# Mutations in a nanobody designed against a STAS/SEC14 domain-containing protein

The target was a STAS/SEC14 domain-containing protein from Pseudobdellovibrionaceae.

Target sequence: MLSYREDHTQKFIEFKVSGKLTREEFEAFVEKIQPRLEKWNGIRMVEVIENLDGVEVMALMKDIQFGLKNWGLFNRLEKCAVVADQKWVRSIAEAVDPLFKPEIKVFQPTQIEEARDWVLH

Starting nanobody, numbered sequentially like the target: QVQLQESGGGLVQPGGSLRLSCAASGSDDSINVAGWYRQAPGKQRELVAAISYYGLTYYADSVKGRFTISRDNAKNTVYLQMNSLKPEDTAVYYCTAELIYDVRDYWGQGTQVTVSS

In silico complex, binder last:
């Protein structure tokens, strides 16, 4: 299941993946986020990940990067916070392309407000 | 040992169709990004299509609207449906894949596609 919210004034996007993510859900998310990536600069993103296994976590991180690279839009992100269980920290770090431009930081679920504050400042 | 098993090549007339398949075996890991390259005699190898784990796709301009890449994650298999084939599509087609936990790119043996009257 995927949920999404945004704040146009702050150039802020937050999405949450909870449990298995389907192809259709991911495509719908891409349809929502892609126009923002084309129009906004300096985007502040929070990704909340829960109830996924390690393969799904790595695949999600890699698929987002694949899309951004193919569309030439990854320079539009400035900060990206990933809120996930600490057991996934290594998997998330391993999935991130070292040439990926945005600053990325991983936060635990209890730190979601800290994550939101960090991306905005 | 990881192997990519390709199938589905052959000889077809212009306007015909072929479907290529590529199945990964020999690992518990899953296909991450996979795709198809092709190489015609005397030409450089070119990326034809690619697909991500959740289904984002890329197509070379020369094949857009005619070729469709798809995947079945449960079978660890990727497919290339090639419609409206033209003589310039004649090439050896190579499946390639990266696995989720393995940074190496794997390649199939190649399959010949020939489009001729």
């Amino acid at each position: 299941m995927l949920s999404y919210r945004e704040d146009h004034t702050q150039k802020f996007i937050e999405f949450k993946v909870s449990g298995k993510l389907t192809r259709e859900e991911f495509e719908a998310f891409v349809e929502k986020i892609q126009p923002r990536l084309e129009k906004w600069n300096g985007i502040r993103m929070v990704e909340v990940i829960e109830n996924l296994d390690g393969v799904e976590v790595m695949a999600l991180m890699k698929d987002i990067q694949f899309g951004l690279k193919n569309w030439g839009l990854f320079n539009r992100l400035e900060k990206c916070a990933v809120v996930a269980d600490q057991k996934w920290v290594r998997s998330i770090a391993e999935a991130v392309d070292p040439l990926f431009k945005p600053e990325i930081k991983v936060f635990q679920p209890t730190q979601i407000e800290e994550a939101r504050d960090w991306v905005l400042h | 040992q990881v192997q990519l098993q390709e199938s589905g090549g052959g000889l077809v007339q212009p306007g015909g169709s072929l479907r290529l398949s590529c199945a990964a075996s020999g690992s518990d890991d899953s296909i991450n990004v996979a795709g198809w390259y092709r190489q015609a005699p005397g030409k450089q190898r070119e990326l034809v299509a690619a697909i991500s784990y959740y289904g984002l796709t890329y197509y070379a301009d020369s094949v857009k609207g005619r070729f469709t890449i798809s995947r079945d994650n449960a079978k660890n298999t990727v497919y290339l449906q090639m419609n409206s084939l033209k003589p310039e599509d004649t090439a050896v087609y190579y499946c390639t894949a990266e696995l989720i936990y393995d940074v190496r790119d794997y390649w199939g043996q190649g399959t010949q596609v020939t489009v001729s009257s």

All structures and outcomes reflect computational predictions of the interface, not laboratory measurements.

## Tyr53→Trp and Ile100→Leu

Binder Tyr53 (CDR2) and Ile100 (CDR3) both contacted target Val55 and Ala59, and Ile100 also reached Met58 and Lys62. Introduced together, the mutations were predicted to be neutral for binding and were not kept. Trp53 gained a backbone hydrogen bond to target Arg23 while Leu100 retained only Val55, so gains and losses may have cancelled.

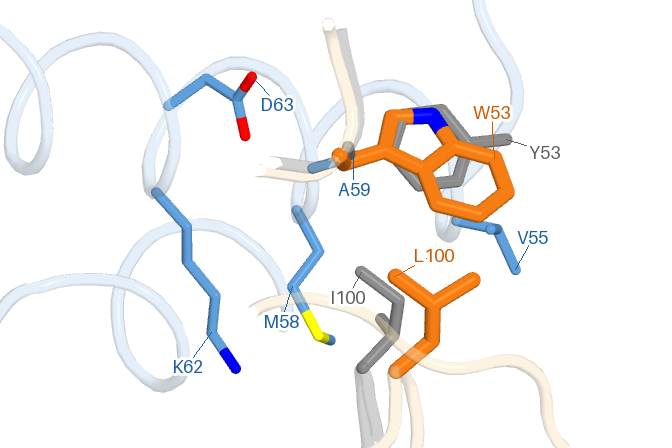
Tyr53→Trp and Ile100→Leu, with old side chains gray, new ones orange, and target Val55, Met58, Ala59, Lys62 and Asp63 blue. Each close-up shows one of several predicted models, with close polar atoms joined by dashes; only those that persist from model to model count as bonds in the text.

## Ser52→Asp and Tyr54→Asn

In CDR2, Ser52 hydrogen-bonded to target Asp63, and Tyr54 lay against target Leu21, Phe26, Ala59, Leu60 and Asp63. The pair appeared to strongly disfavor modelled binding. No reliable pose emerged, possibly reflecting repulsion from Asp63, lost aromatic packing, or both.

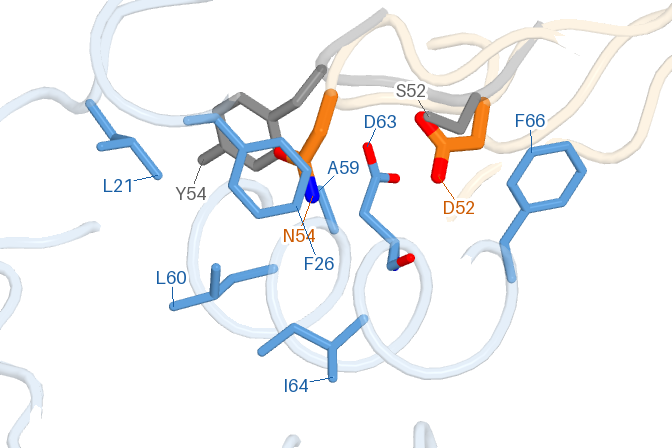
Ser52→Asp and Tyr54→Asn, overlaid on the parent pose near target Phe26, Asp63 and Phe66.

## Tyr54→Arg and Gly55→Thr

Binder Tyr54 occupied that largely nonpolar patch, while Gly55 only grazed target Asp63. Predicted binding after these mutations was far weaker. The candidate could not be placed confidently, perhaps because the patch accommodated a charge poorly.

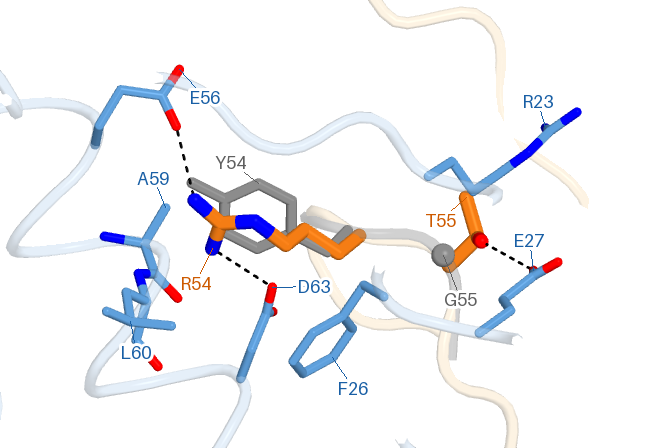
Tyr54→Arg and Gly55→Thr near target Arg23, Phe26, Leu60 and Asp63.

## Ala50→Arg and Ser52→Arg

Both original CDR2 residues rested against target Phe66. The two arginines were a large setback for predicted binding. No dependable complex was obtained, suggesting that long, charged side chains did not fit where small ones had been.

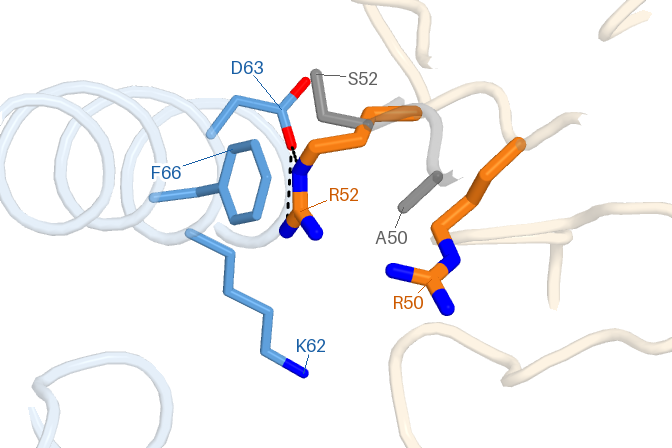
Ala50→Arg and Ser52→Arg near target Lys62, Asp63 and Phe66.

## Tyr53→Phe and Tyr54→Met

Both binder tyrosines touched target Ala59 and hydrogen-bonded to Asp63 through their backbones. Replacing them appeared to disfavor computed binding sharply. The pose became uncertain, plausibly through loss of the ring at position 54, although neither mutation was tested alone.

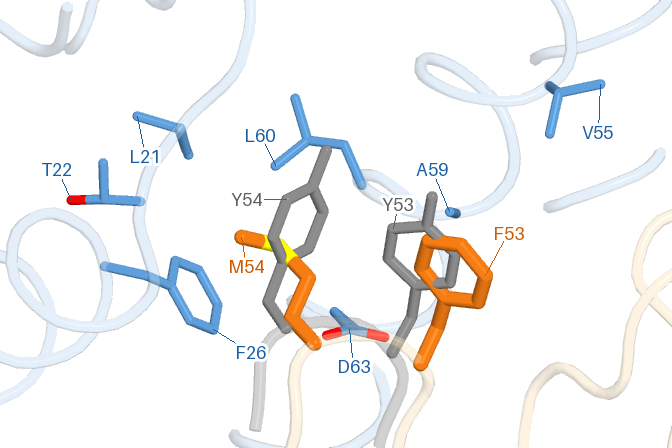
Tyr53→Phe and Tyr54→Met near target Leu21, Phe26, Val55 and Ala59.

## Asn32→Phe

Asn32 in CDR1 contacted target Lys62. Predicted binding after the mutation was stronger, and this candidate became the parent sequence. Phe32 packed against both target Lys62 and Asp63, probably covering more of that helix than asparagine could.

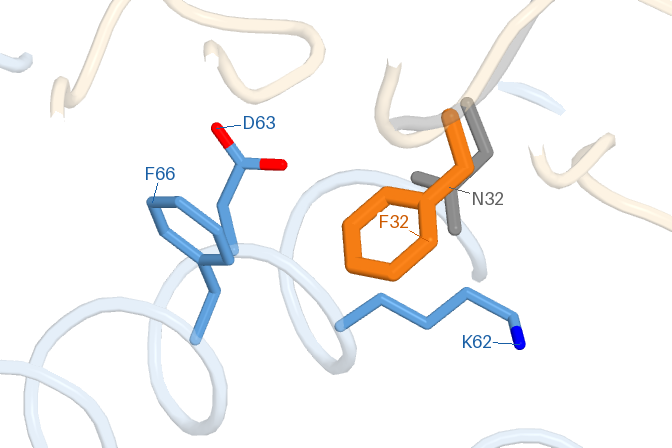
Asn32→Phe beside target Lys62, Asp63 and Phe66.

## Tyr54→Phe

This mutation removed the hydroxyl from the binder ring lying against target Leu21, Phe26 and Leu60. It was a neutral change for predicted binding and was not retained. Phe54 reproduced the tyrosine's contacts, implying that the ring mattered more than the hydroxyl.

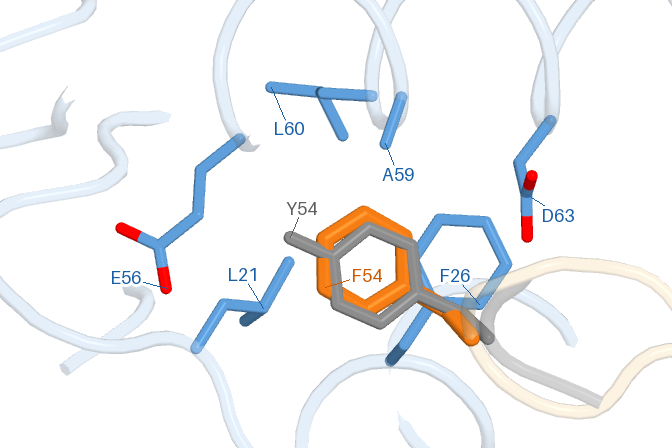
Tyr54→Phe among target Leu21, Phe26, Ala59 and Leu60.

## Tyr54→Arg and Ile100→Tyr

In the parent sequence, Tyr54 covered the nonpolar patch and Ile100 touched target Met58 and Ala59. Together, the mutations appeared to weigh heavily against modelled binding. As with the earlier Arg54 candidate, no trustworthy pose resulted, which cast suspicion on arginine without excluding an effect of Tyr100.

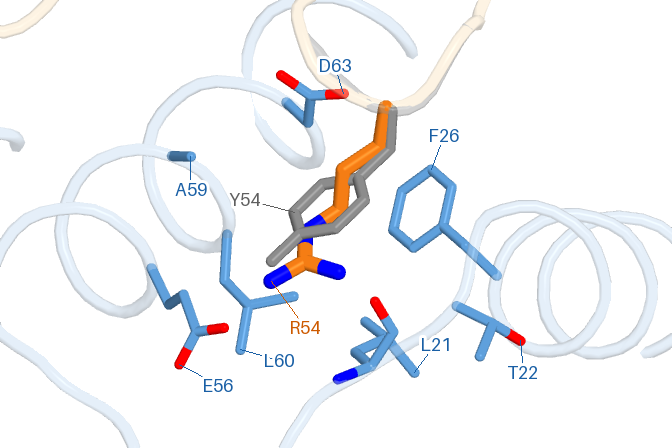
Tyr54→Arg, overlaid on the parent pose near target Leu21, Phe26 and Leu60.

## Tyr54→Phe and Tyr58→Phe

Binder Tyr54 sat on the nonpolar patch, and Tyr58, also in CDR2, contacted target Asn70. Computed binding was stronger after the two mutations, and both entered the parent sequence. Phe58 additionally reached target Phe66 and Trp71, while binder Ala50 lost contact with Phe66. Because Tyr54→Phe alone had been neutral, aromatic packing by Phe58 was the likely source of the gain.

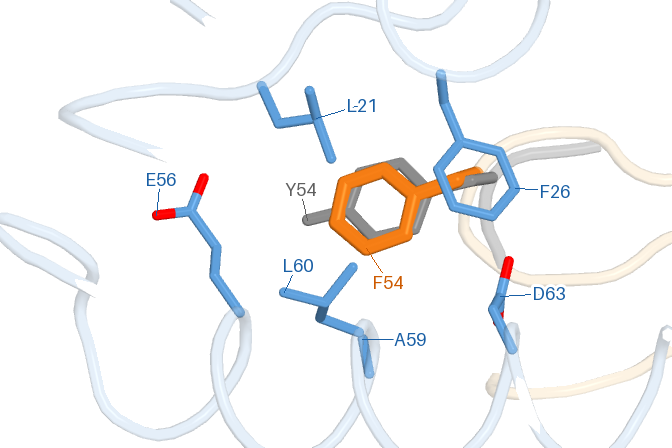
Tyr54→Phe in the double mutant, with target Leu21, Phe26 and Asp63.

## Phe54→Ile

Binder Phe54 contacted target Leu21, Phe26, Ala59, Leu60 and Asp63. Introduced here, isoleucine was a large setback for predicted binding. It reached target Arg23 but lost Ala59 and Leu60, and binder Tyr53 lost its backbone hydrogen bond to target Asp63. The shorter, branched side chain apparently could not span the patch.

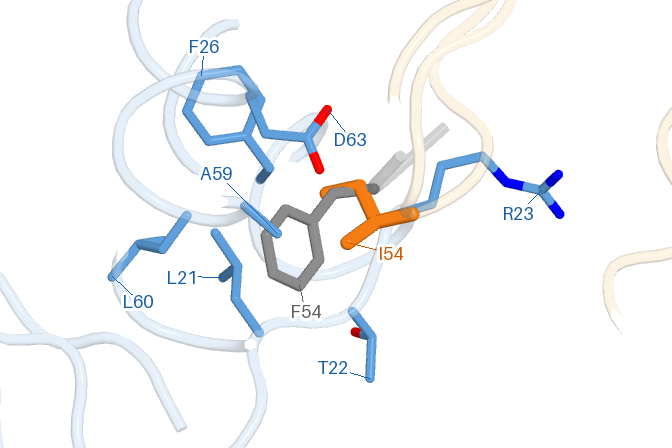
Phe54→Ile near target Arg23, Phe26, Ala59 and Leu60.

## Phe54→Tyr and Gly55→Trp

Binder Phe54 spanned the patch, whereas Gly55 merely brushed target Arg23 and Asp63. The pair appeared to favor modelled binding and was carried into the parent sequence. Trp55 packed against target Thr22 and Arg23, and the restored Tyr54 hydrogen-bonded to the backbone of target Glu56. The earlier equivalence of tyrosine and phenylalanine pointed to Trp55, although the new hydrogen bond may have contributed.

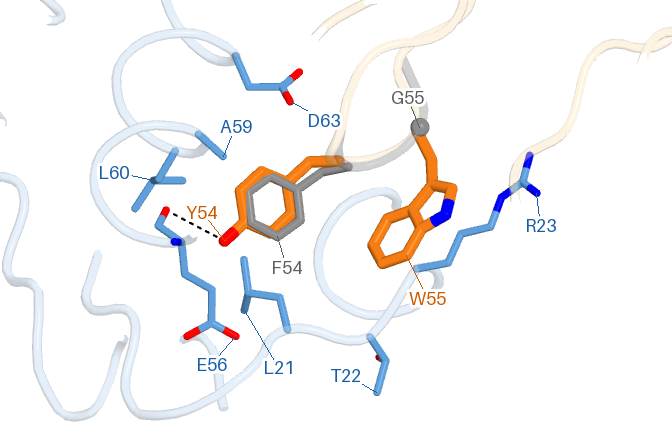
Phe54→Tyr and Gly55→Trp near target Thr22, Arg23 and Glu56.

## Trp55→Gly and Tyr101→Asp

Binder Trp55 covered target Thr22 and Arg23. Tyr101 in CDR3 hydrogen-bonded to the backbone of target Gly54 and Val55 and lay against Val55 and Met58. Predicted binding after these mutations was far weaker. Both replacements made only glancing contact, so lost packing at either site could have been responsible.

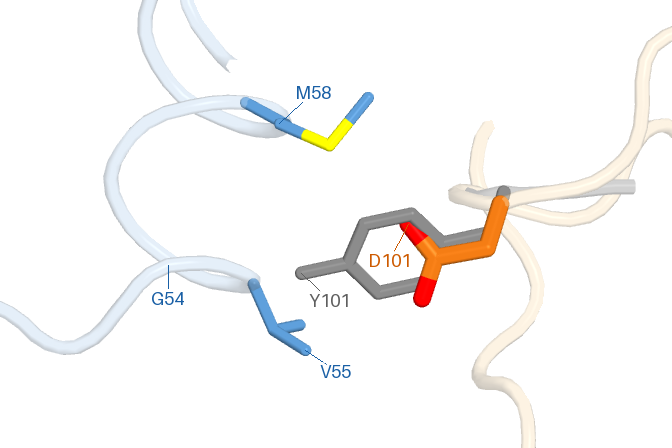
Tyr101→Asp beside target Gly54, Val55 and Met58.

## Ser30→Asp

Ser30 in CDR1 had only marginal contact with target Val55. The mutation was a neutral change for computed binding and was not kept. Asp30 remained equally peripheral, which probably explained why the charge was tolerated.

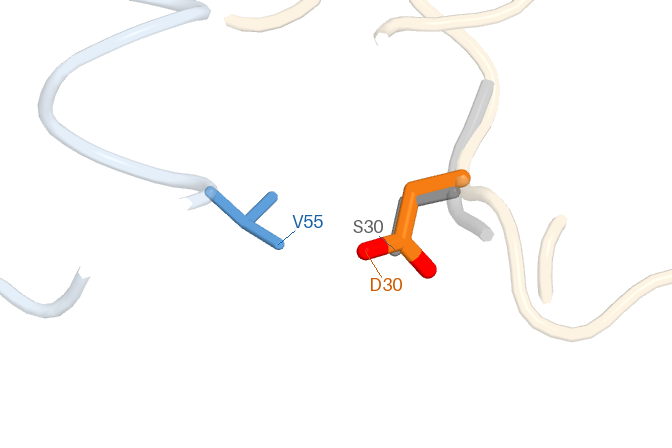
Ser30→Asp near target Val55.

## Tyr54→Gly and Leu99→Ile

Binder Tyr54 covered the patch and bonded to target Glu56, while Leu99 in CDR3 scarcely reached target Lys62. The combination appeared to strongly disfavor predicted binding. Binder Gly54 kept only the backbone hydrogen bond to target Asp63, and Ile99 made no consistent contact. Removal of the ring was the likelier cause.

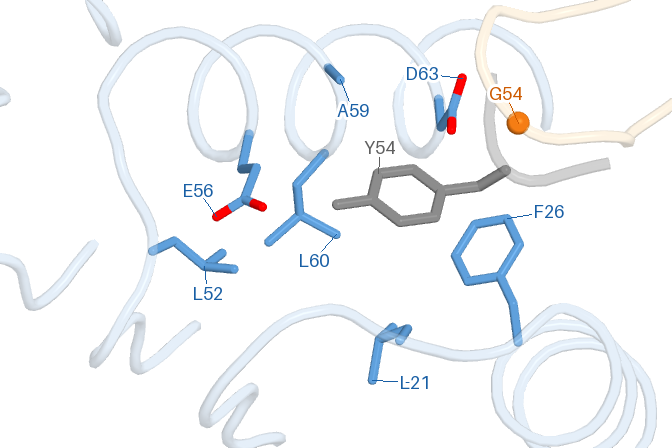
Tyr54→Gly near target Leu21, Phe26, Leu60 and Asp63.

## Tyr54→Leu

Binder Tyr54 extended across target Phe26 and Leu60 to Leu21, Glu56 and Ala59. Modelled binding after the mutation was weaker. Leu54 retained target Phe26, Leu60 and Asp63 but lost the others, suggesting that hydrophobicity could not replace the ring's reach and shape.

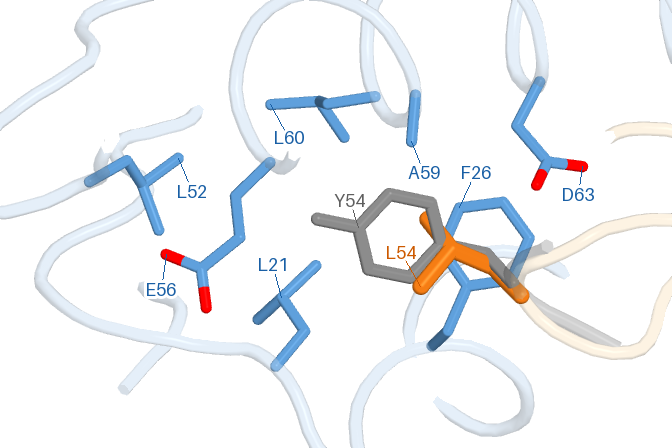
Tyr54→Leu among target Leu21, Phe26, Glu56 and Leu60.

## Tyr101→Trp

Binder Tyr101 hydrogen-bonded to the target backbone and packed against target Val55 and Met58. Tryptophan was predicted to be a neutral change for binding and was not adopted. It lost the hydrogen bonding but rested on target Gly54 and Met58, where its larger ring may have compensated.

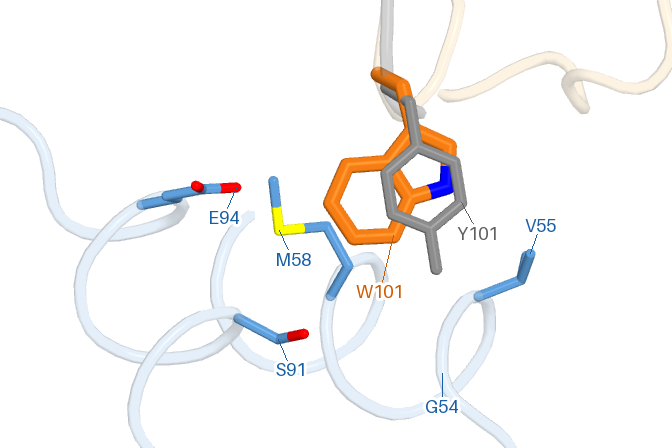
Tyr101→Trp near target Gly54, Val55 and Met58.

## Asn32→Phe, Gly55→Trp and Tyr58→Phe combined

The best candidate came from the Phe54→Tyr and Gly55→Trp step and differed from the start by Phe32, Trp55 and Phe58. Its predicted binding was far better than the starting nanobody's, and its interface was modelled with confidence.

Final sequence: QVQLQESGGGLVQPGGSLRLSCAASGSDDSIFVAGWYRQAPGKQRELVAAISYYWLTFYADSVKGRFTISRDNAKNTVYLQMNSLKPEDTAVYYCTAELIYDVRDYWGQGTQVTVSS

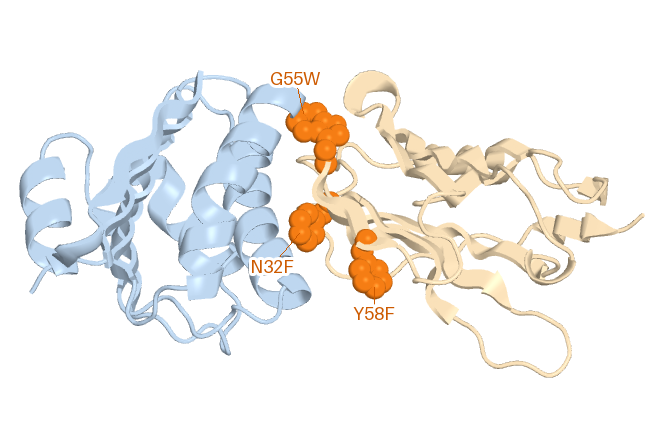
The final complex, with the target pale blue, the binder pale orange, and the side chains from Asn32→Phe, Gly55→Trp and Tyr58→Phe as orange spheres.

The predictions most clearly favored tyrosine or phenylalanine at binder position 54, against target Leu21, Phe26, Ala59 and Leu60. Alongside, binder Ser52 and the backbones of Tyr53 and Tyr54 hydrogen-bonded to target Asp63.

Further aromatic residues were favored around this core: Phe32 against target Lys62, Asp63 and Phe66, and probably Trp55 against target Thr22 and Arg23. Binder Phe58 also seemed helpful, although its contacts were not evident in the final model. In CDR3, Ile100 and Tyr101 covered the surface around target Met58, and tryptophan was tolerated at position 101.

The predictions argued against aliphatic side chains at binder position 54. Small, polar or charged residues there, charges at positions 50 and 52, and removal of the rings at 55 and 101 were also disfavored, though only paired mutations tested these changes.